The starting design is a 63-residue minibinder that lays two helices against the chi subunit of DNA polymerase III from Comamonadaceae. All structures and binding outcomes described here come from computation, and none has been measured.

Target sequence: MSQALALPTEVAFHFNAADKLQYAVRLLRKAYAKGARLHVLADAGLSGHLDAELWQSIPGDFVPHCLDMAAPSMLAQSPIVIGPSVLDVDPAVPILVNLDGQLPDPGRIGRYQRVIEVVSTGIQDRELARSRWRWYQSSGIVPVRHDVAAALSSGRRG

Starting design: MTEEEREEIEKVPKRVFKVGREAAKVAEAMGPDATEEDYRRLRELKSLYKSLQKKLARLEAKQ

This is the structural model for those sequences.
């Protein structure tokens, strides 16, 4: 029997994010509060915006992080690393949050246990997400859907 | 670059994230009744975090 590429054990598509950047900030705050260590895959522009937003947090909501070009000792200490090259960053972490429209490198994605694919409401972003969804399915993973709009509505009270 | 500076490059990131964890802890404990002293403490920790990152950037520019 031939072996498939190493793959994540869980993939979830968080779709209908009207503001991808603000959703990412909220997601990272929750993950950090739960003690998670994670990478965020994003192009340079979005990485810079996310970095700025995490510094602009209202008092009471600070999230420690660094960018993927940081020194190796920063990368090793940071609970969250953000950038276009995070799949190459050591040490490995269990969670990837993908904010980019492109499929993460198939040869490296298996280093993560969980992948969270964030999809905005934009037509092109949704089309790119459908391509990523099909790739995961063809690779033997059944992704889970998470409707951000529906979850936000039910979570507001709790 | 001196051996002392090389040791600082290894130590400063640990301090950065120790300060970052403390800032996050202070922030998490603040509620709707947070005082001006609570906000002042958080600002001080964020400022120190930023200052340590600048120190690391200066040390790394010497490599």
């Amino acid at each position: 029997m031939s072996q498939a590429l190493a793959l994540p054990t869980e993939v979830a598509f968080h779709f209908n994010a009207a503001d991808k950047l603000q959703y990412a900030v909220r997601l990272l705050r929750k993950a950090y509060a739960k003690g998670a260590r994670l990478h965020v895959l994003a192009d340079a522009g979005l990485s810079g915006h996310l970095d700025a937003e995490l510094w602009q947090s209202i008092p009471g909501d600070f999230v420690p992080h660094c960018l993927d070009m940081a020194a190796p000792s920063m990368l090793a200490q940071s609970p969250i690393v953000i950038g276009p090259s995070v799949l190459d960053v050591d040490p490995a972490v269990p969670i990837l949050v993908n904010l980019d429209g492109q499929l993460p490198d198939p040869g490296r994605i298996g280093r993560y246990q969980r992948v969270i694919e964030v999809v905005s409401t934009g037509i092109q972003d949704r089309e790119l997400a459908r391509s990523r969804w099909r790739w995961y399915q063809s690779s033997g993973i059944v992704p889970v859907r998470h409707d951000v709009a529906a979850a936000l509505s039910s979570g507001r009270r709790g | 670059m001196t051996e002392e500076e090389r040791e600082e490059i290894e130590k400063v990131p640990k301090r950065v994230f120790k300060v970052g964890r403390e800032a996050a802890k202070v922030a998490e404990a603040m509620g709707p009744d947070a005082t001006e002293e609570d906000y002042r403490r958080l600002r001080e920790l964020k400022s120190l975090y930023k200052s340590l990152q600048k120190k690391l950037a200066r040390l790394e520019a010497k490599q």

On the binder's first helix, Pro13, Val16 and Phe17 cover the target's Ser73, Met74 and Gln77, while Ala23 and Ala24 meet target Tyr32, Phe62 and Pro64. On its second helix, Tyr39 rests on target Pro59, and Lys46, Tyr49 and Lys50 gather around target Trp55. Binder Tyr49 also hydrogen-bonds to the backbone of target His65, and Leu56 and Glu60 reach target Met74 and Ala71. Each candidate alters the incumbent, the best design so far, and is compared with it. All changes are in the binder.

The first candidate is R21Q/A24P/E28L/L56M. Ala24 sits against target Tyr32 and Pro64, which Arg21 only grazes, while Glu28 skims Gly60 and Leu56 touches Met74. The set is predicted to weaken binding, and no reliable pose emerges. Proline may disrupt the first helix, although the four effects cannot be separated.

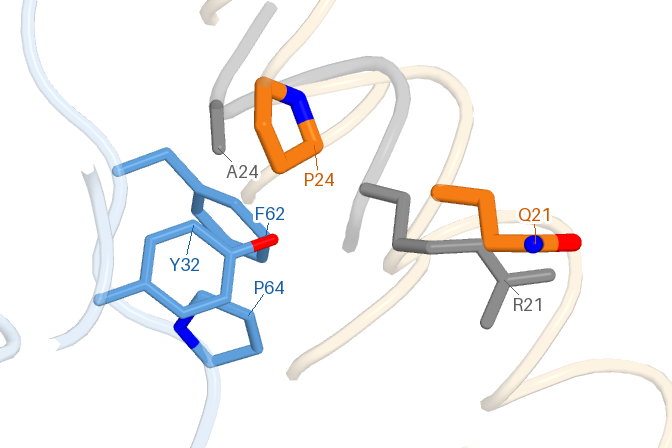
A24P and R21Q near target Tyr32, Phe62 and Pro64, with old side chains gray, new ones orange and target residues blue. Throughout, dashed lines are the polar contacts of just the one model drawn; the description keeps to bonds found in a majority of the models.

In I9M/A27K/K46S/Y49V, Ile9 and Ala27 have only marginal contacts, whereas Lys46 and Tyr49 both lie against target Trp55 and Phe62. The modelled complex is likely far looser than the incumbent's, with no dependable placement. Shortening two side chains plausibly uncovers this aromatic patch, and valine cannot reproduce the tyrosine's side-chain hydrogen bonding.

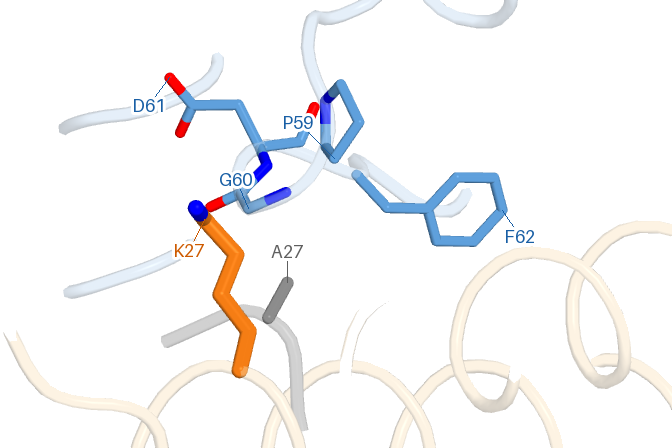
A27K overlaid on the incumbent's pose, beside target Pro59, Gly60, Asp61 and Phe62.

E60L replaces the glutamate that meets target Ala71 near the end of the second helix. Predicted binding improves, and this candidate becomes the incumbent. Leu60 itself hardly reaches Ala71, but at the opposite end Ala27 gains target Asp61, and Met30 and Leu42 gain Gly60. The benefit may therefore come from a shift in how the binder sits.

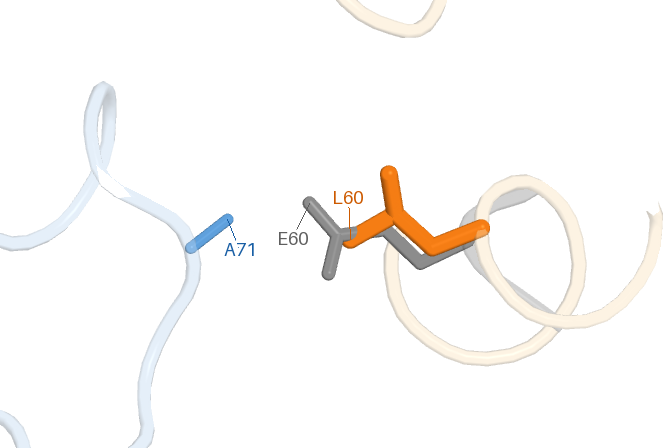
E60L beside target Ala71.

R21K/A27I/Y39Q/K46G changes Arg21 at the margin, Ala27 against target Gly60 and Asp61, and Tyr39 on Pro59. It also replaces Lys46, which now hydrogen-bonds to the Trp55 backbone as well as covering Trp55 and Phe62. With these changes, affinity is expected to fall sharply, and the pose is uncertain. Glycine removes the lysine's contacts and favors helices poorly, though the other changes may contribute.

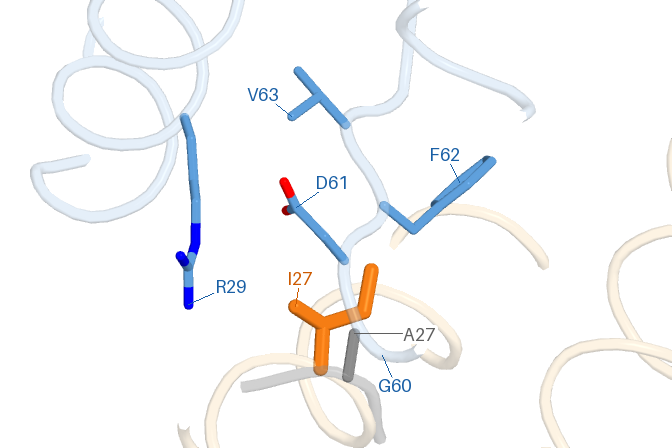
A27I overlaid on the incumbent's pose, near target Arg29, Gly60, Asp61, Phe62 and Val63.

P13L acts on the first-helix proline that touches target Ser73 and Met74. Bearing it, the binder is predicted to bind much less strongly. No credible pose is available, so the contacts do not explain why leucine fares poorly in this sequence.

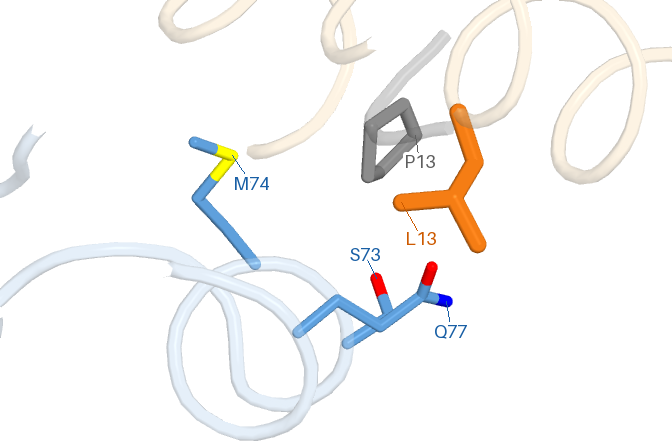
P13L near target Ser73, Met74 and Gln77.

K46W puts a large aromatic residue in place of the lysine lying across target Trp55 and Phe62. Computed affinity turns out far lower, with no settled pose. The site apparently suits a slender, flexible chain whose amine can reach a backbone carbonyl, which a rigid indole cannot imitate.

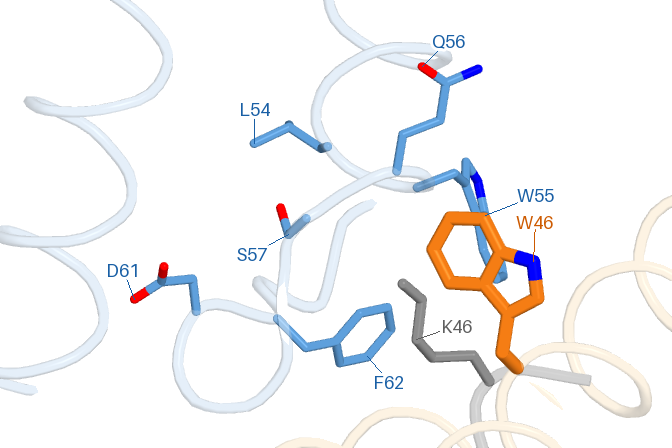
K46W among target Leu54, Trp55, Gln56, Asp61 and Phe62.

I9V/P13V/A23M/Y39H alters Ile9 and Pro13 near target Ser73, Ala23 against Phe62, and Tyr39 against Pro59. The combination greatly weakens predicted binding and leaves the placement unresolved. Methionine may be too large for the space beside Phe62, but no single change can be blamed.

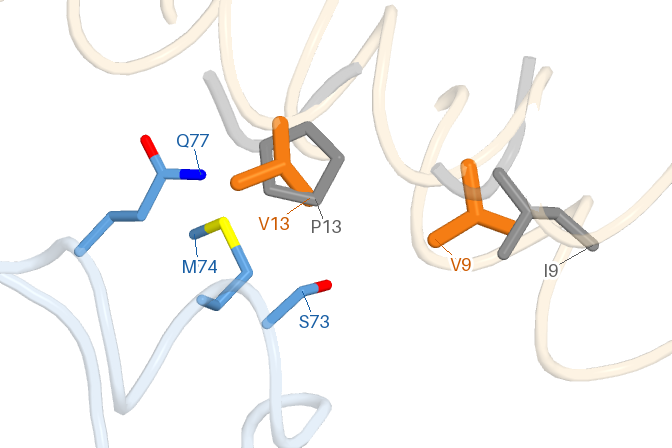
P13V and I9V near target Ser73, Met74 and Gln77.

V16L/A23V/M30R/K46E involves Val16 on target Met74, Ala23 on Phe62, the loop residue Met30 on Gly60, and Lys46 on Trp55 and Phe62. The computed complex is likely much looser than the incumbent's and has no trustworthy pose. Glutamate cannot donate the lysine's hydrogen bond and brings negative charge near target Asp61. Added bulk at position 23 is another possible cost.

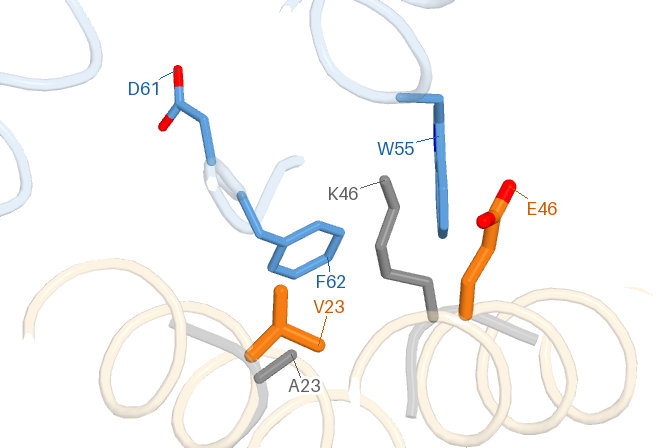
K46E and A23V overlaid on the incumbent's pose, near target Trp55, Asp61 and Phe62.

F17L shrinks a first-helix residue that spans target Pro64, His65, Met74, Gln77, Ser78 and Pro79. Predicted binding deteriorates severely, and no pose can be assigned with confidence. The incumbent, as it currently sits, seems to depend on the ring's broad coverage.

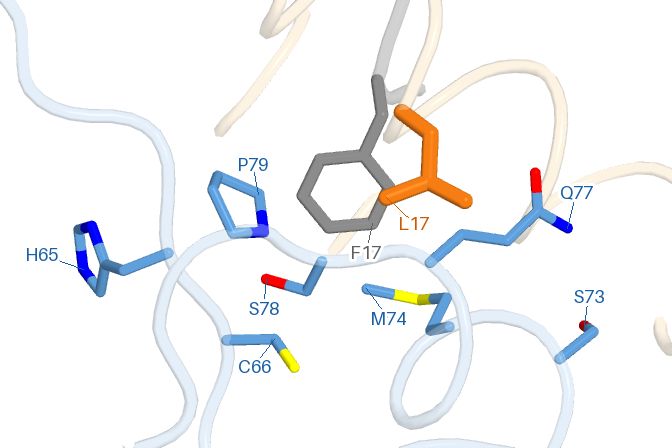
F17L near target His65, Met74, Gln77, Ser78 and Pro79.

K14E reverses the charge of a lysine resting on target Gln77. Should the binder carry it, affinity is expected to fall. Glu14 only brushes Gln77, and Ala27 loses target Gly60, although Lys46 gains a hydrogen bond to the Asp61 backbone. The shorter side chain probably covers Gln77 less well.

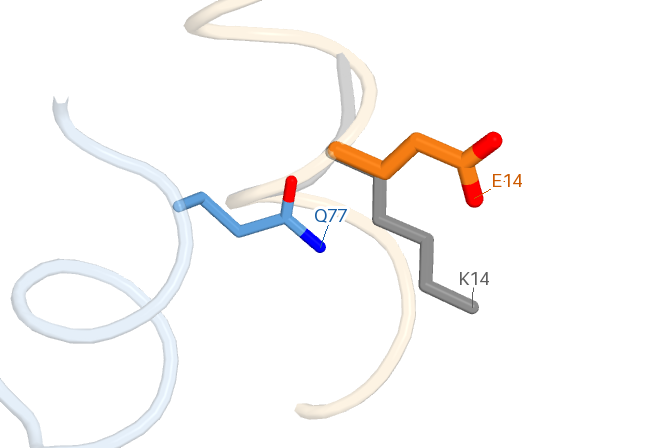
K14E beside target Gln77.

K46Y places tyrosine where the lysine covers target Trp55 and Phe62 and bonds to the Trp55 backbone. This binder is modelled to bind far less strongly, without a reliable pose. As with tryptophan, a ring appears unable to replace the lysine's reach and charge, even beside aromatic neighbors.

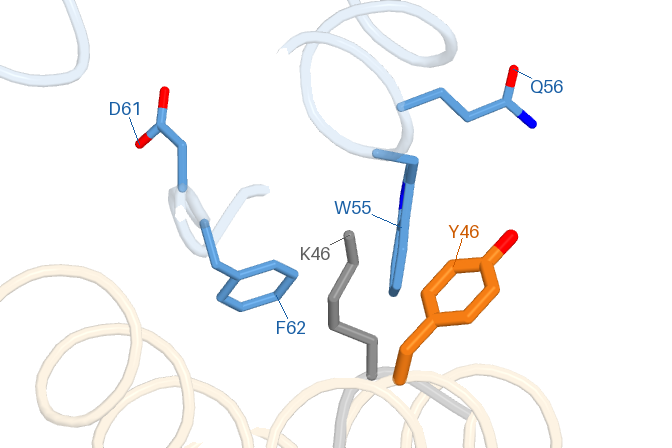
K46Y overlaid on the incumbent's pose, near target Trp55, Gln56, Asp61 and Phe62.

E10K/P13L/S47A/L60E changes Glu10 and Ser47, which have no lasting target contact, along with Pro13 on target Ser73 and Met74 and Leu60 at the edge of Ala71. Predicted affinity turns out higher, and all four changes are carried forward. Leu13 meets Ser73 and Gln77, while Lys10 and Ala47 remain out of contact. The restored Glu60 lies along Ala71, Pro72 and Ser73 and hydrogen-bonds to both the backbone and side chain of Ser73.

Elsewhere, binder Tyr49 gains target Met74 and Gln53 bonds to the His65 backbone, while Phe17 leaves Pro64 and His65 and Ala27 leaves Asp61. The new polar anchors may explain why Leu13 is now accommodated, though this candidate isolates none of its changes.

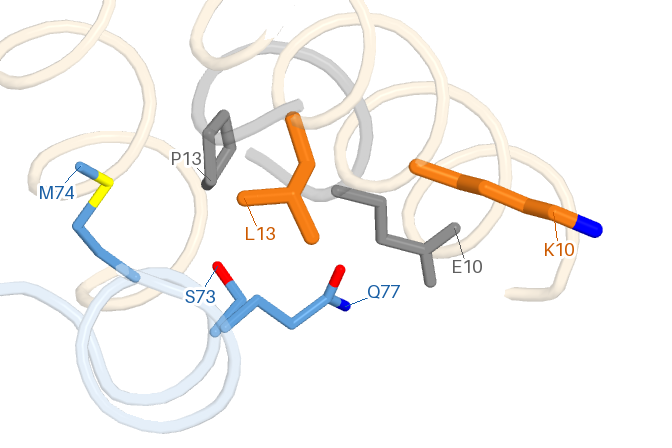
P13L and E10K near target Ser73, Met74 and Gln77.

A24I enlarges the alanine seated against target Tyr32 and Pro64. The change weakens predicted binding. Ile24 keeps Tyr32 but trades Pro64 for Phe62, Lys46 moves its hydrogen bond from the Trp55 backbone to that of Asp61, and Phe17 and Ala27 lose contacts while Leu42 gains some. The branched side chain seems to push the binder out of its preferred position.

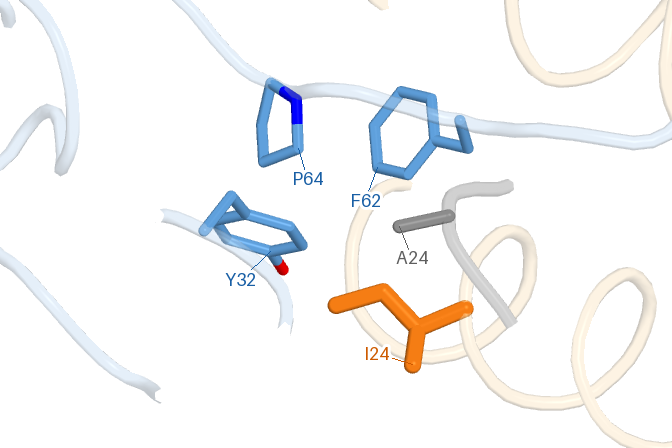
A24I near target Tyr32, Phe62 and Pro64.

F17L is next applied to the present incumbent, whose Phe17 touches target Met74, Gln77, Ser78 and Pro79. The modelled complex is likely tighter, and the change is kept. Leu17 retains only Gln77, so added contact does not explain the gain. With Leu13 one turn away and Glu60 anchored, the ring may have become unnecessary bulk, which would account for the opposite result earlier.

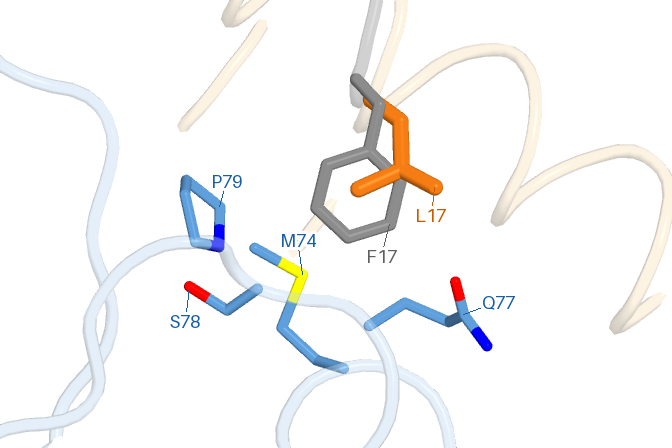
F17L near target Met74, Gln77, Ser78 and Pro79.

G20D/A27T/K46S/E60N alters Gly20 and Ala27, both of which graze target Phe62, together with Lys46 and Glu60, which hydrogen-bond to Trp55 and Ser73. Computed binding deteriorates steeply, and no convincing pose remains. Shortening both anchors could account for this, as could forcing aspartate into the narrow space at position 20.

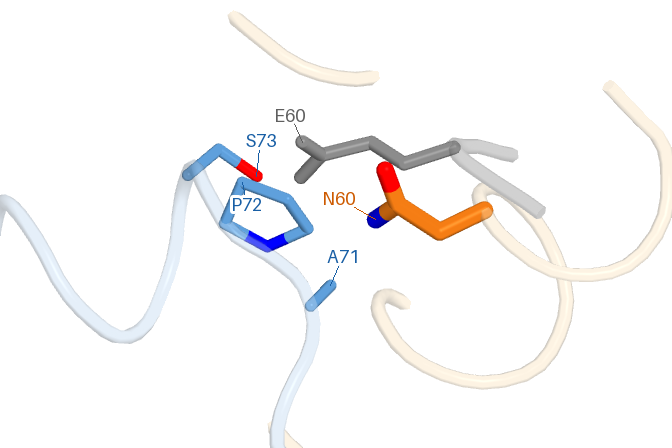
E60N near target Ala71, Pro72 and Ser73.

A57V enlarges a second-helix alanine that just reaches target Ala71. Affinity is expected to hold about steady, and the incumbent stays. Val57 makes fuller contact with Ala71, and Leu17 and Ala27 gain target Met74 and Asp61. Valine's weaker preference for helices may offset the extra packing.

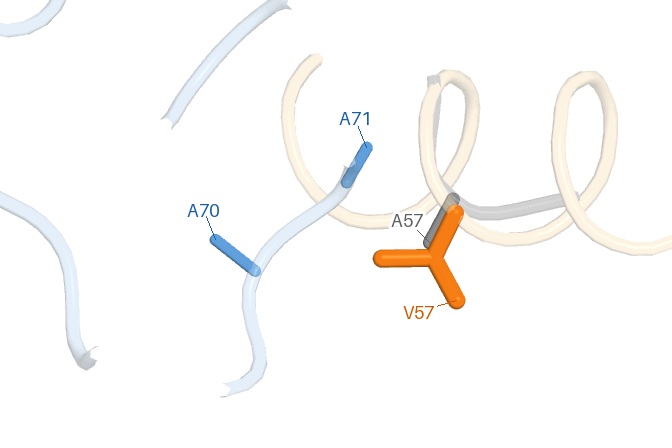
A57V beside target Ala70 and Ala71.

K18R exchanges a first-helix lysine that has no persistent target contact. The binder is predicted to bind with essentially unchanged strength, and the change is not kept. Arg18 also stays clear of the target, consistent with a neutral swap that preserves charge.

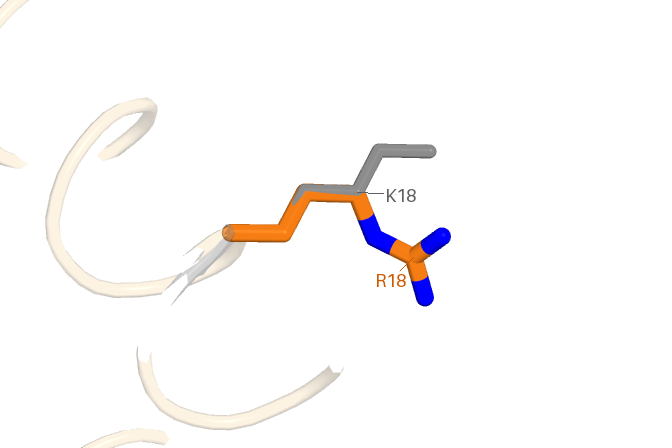
K18R, with no target residue close enough to be drawn.

V16A/E28A trims Val16, which touches target Met74, and Glu28, which has no stable contact. Computed affinity turns out higher, and both changes are adopted. Neither alanine makes steady contact with the target, but Leu17 now reaches Met74. The smaller residue 16 may let its neighbor settle in, and alanine may stabilize the helix, though the two changes are not tested separately.

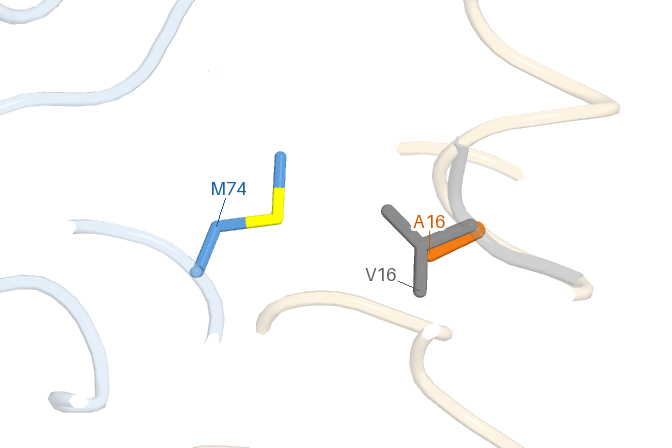
V16A beside target Met74.

E60L now replaces a glutamate that lies along target Ala71, Pro72 and Ser73 and hydrogen-bonds to Ser73. The change greatly weakens predicted binding, and the incumbent stands. Leu60 keeps only Ala71, Leu13 loses target Gln77 and Met30 loses Pro59, while Ala27, Leu42 and Lys46 gain contacts at Gly60 and Asp61. A similar shift accompanied the earlier, favorable E60L, but the glutamate then had no bonds to Ser73 to lose.

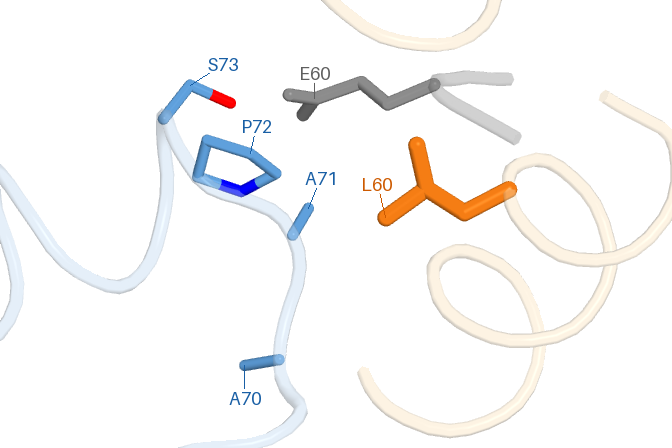
E60L near target Ala70, Ala71, Pro72 and Ser73.

The best design overall differs from the start by E10K/P13L/V16A/F17L/E28A/S47A. It is predicted to bind far better than the starting design, with a confidently modelled interface.

Final design: MTEEEREEIKKVLKRALKVGREAAKVAAAMGPDATEEDYRRLRELKALYKSLQKKLARLEAKQ

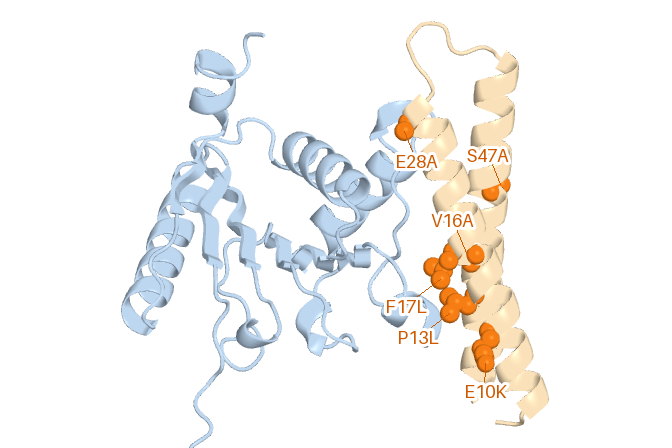
The final complex, with the target pale blue, the binder pale orange and side chains that differ from the start shown as orange spheres.

For this target, the predictions favor a nonpolar contact surface secured by a few hydrogen bonds. Binder position 46 calls for lysine, lying across target Trp55 and Phe62 and bonding to the Trp55 backbone. Tyr49 covers the same patch and, with Gln53, bonds to the target's His65 backbone, while Glu60 anchors the end of the helix at target Ser73. Once that anchor is present, leucines at binder positions 13 and 17 suit target Met74 and Gln77, although each fares poorly alone in an earlier background. Binder Leu56 adds cover on Met74, Lys50 rests on Trp55, and Met30, Tyr39 and Leu42 surround target Pro59, though none of these is tested singly.

The predictions also favor small residues facing target Tyr32, Phe62 and Pro64, most clearly alanine at binder position 24 and, on evidence from combined changes only, at 23 and 27. They disfavor aromatic residues at 46, glutamate at 14, added bulk at 24, and leucine at 60 once the bonds to Ser73 have formed.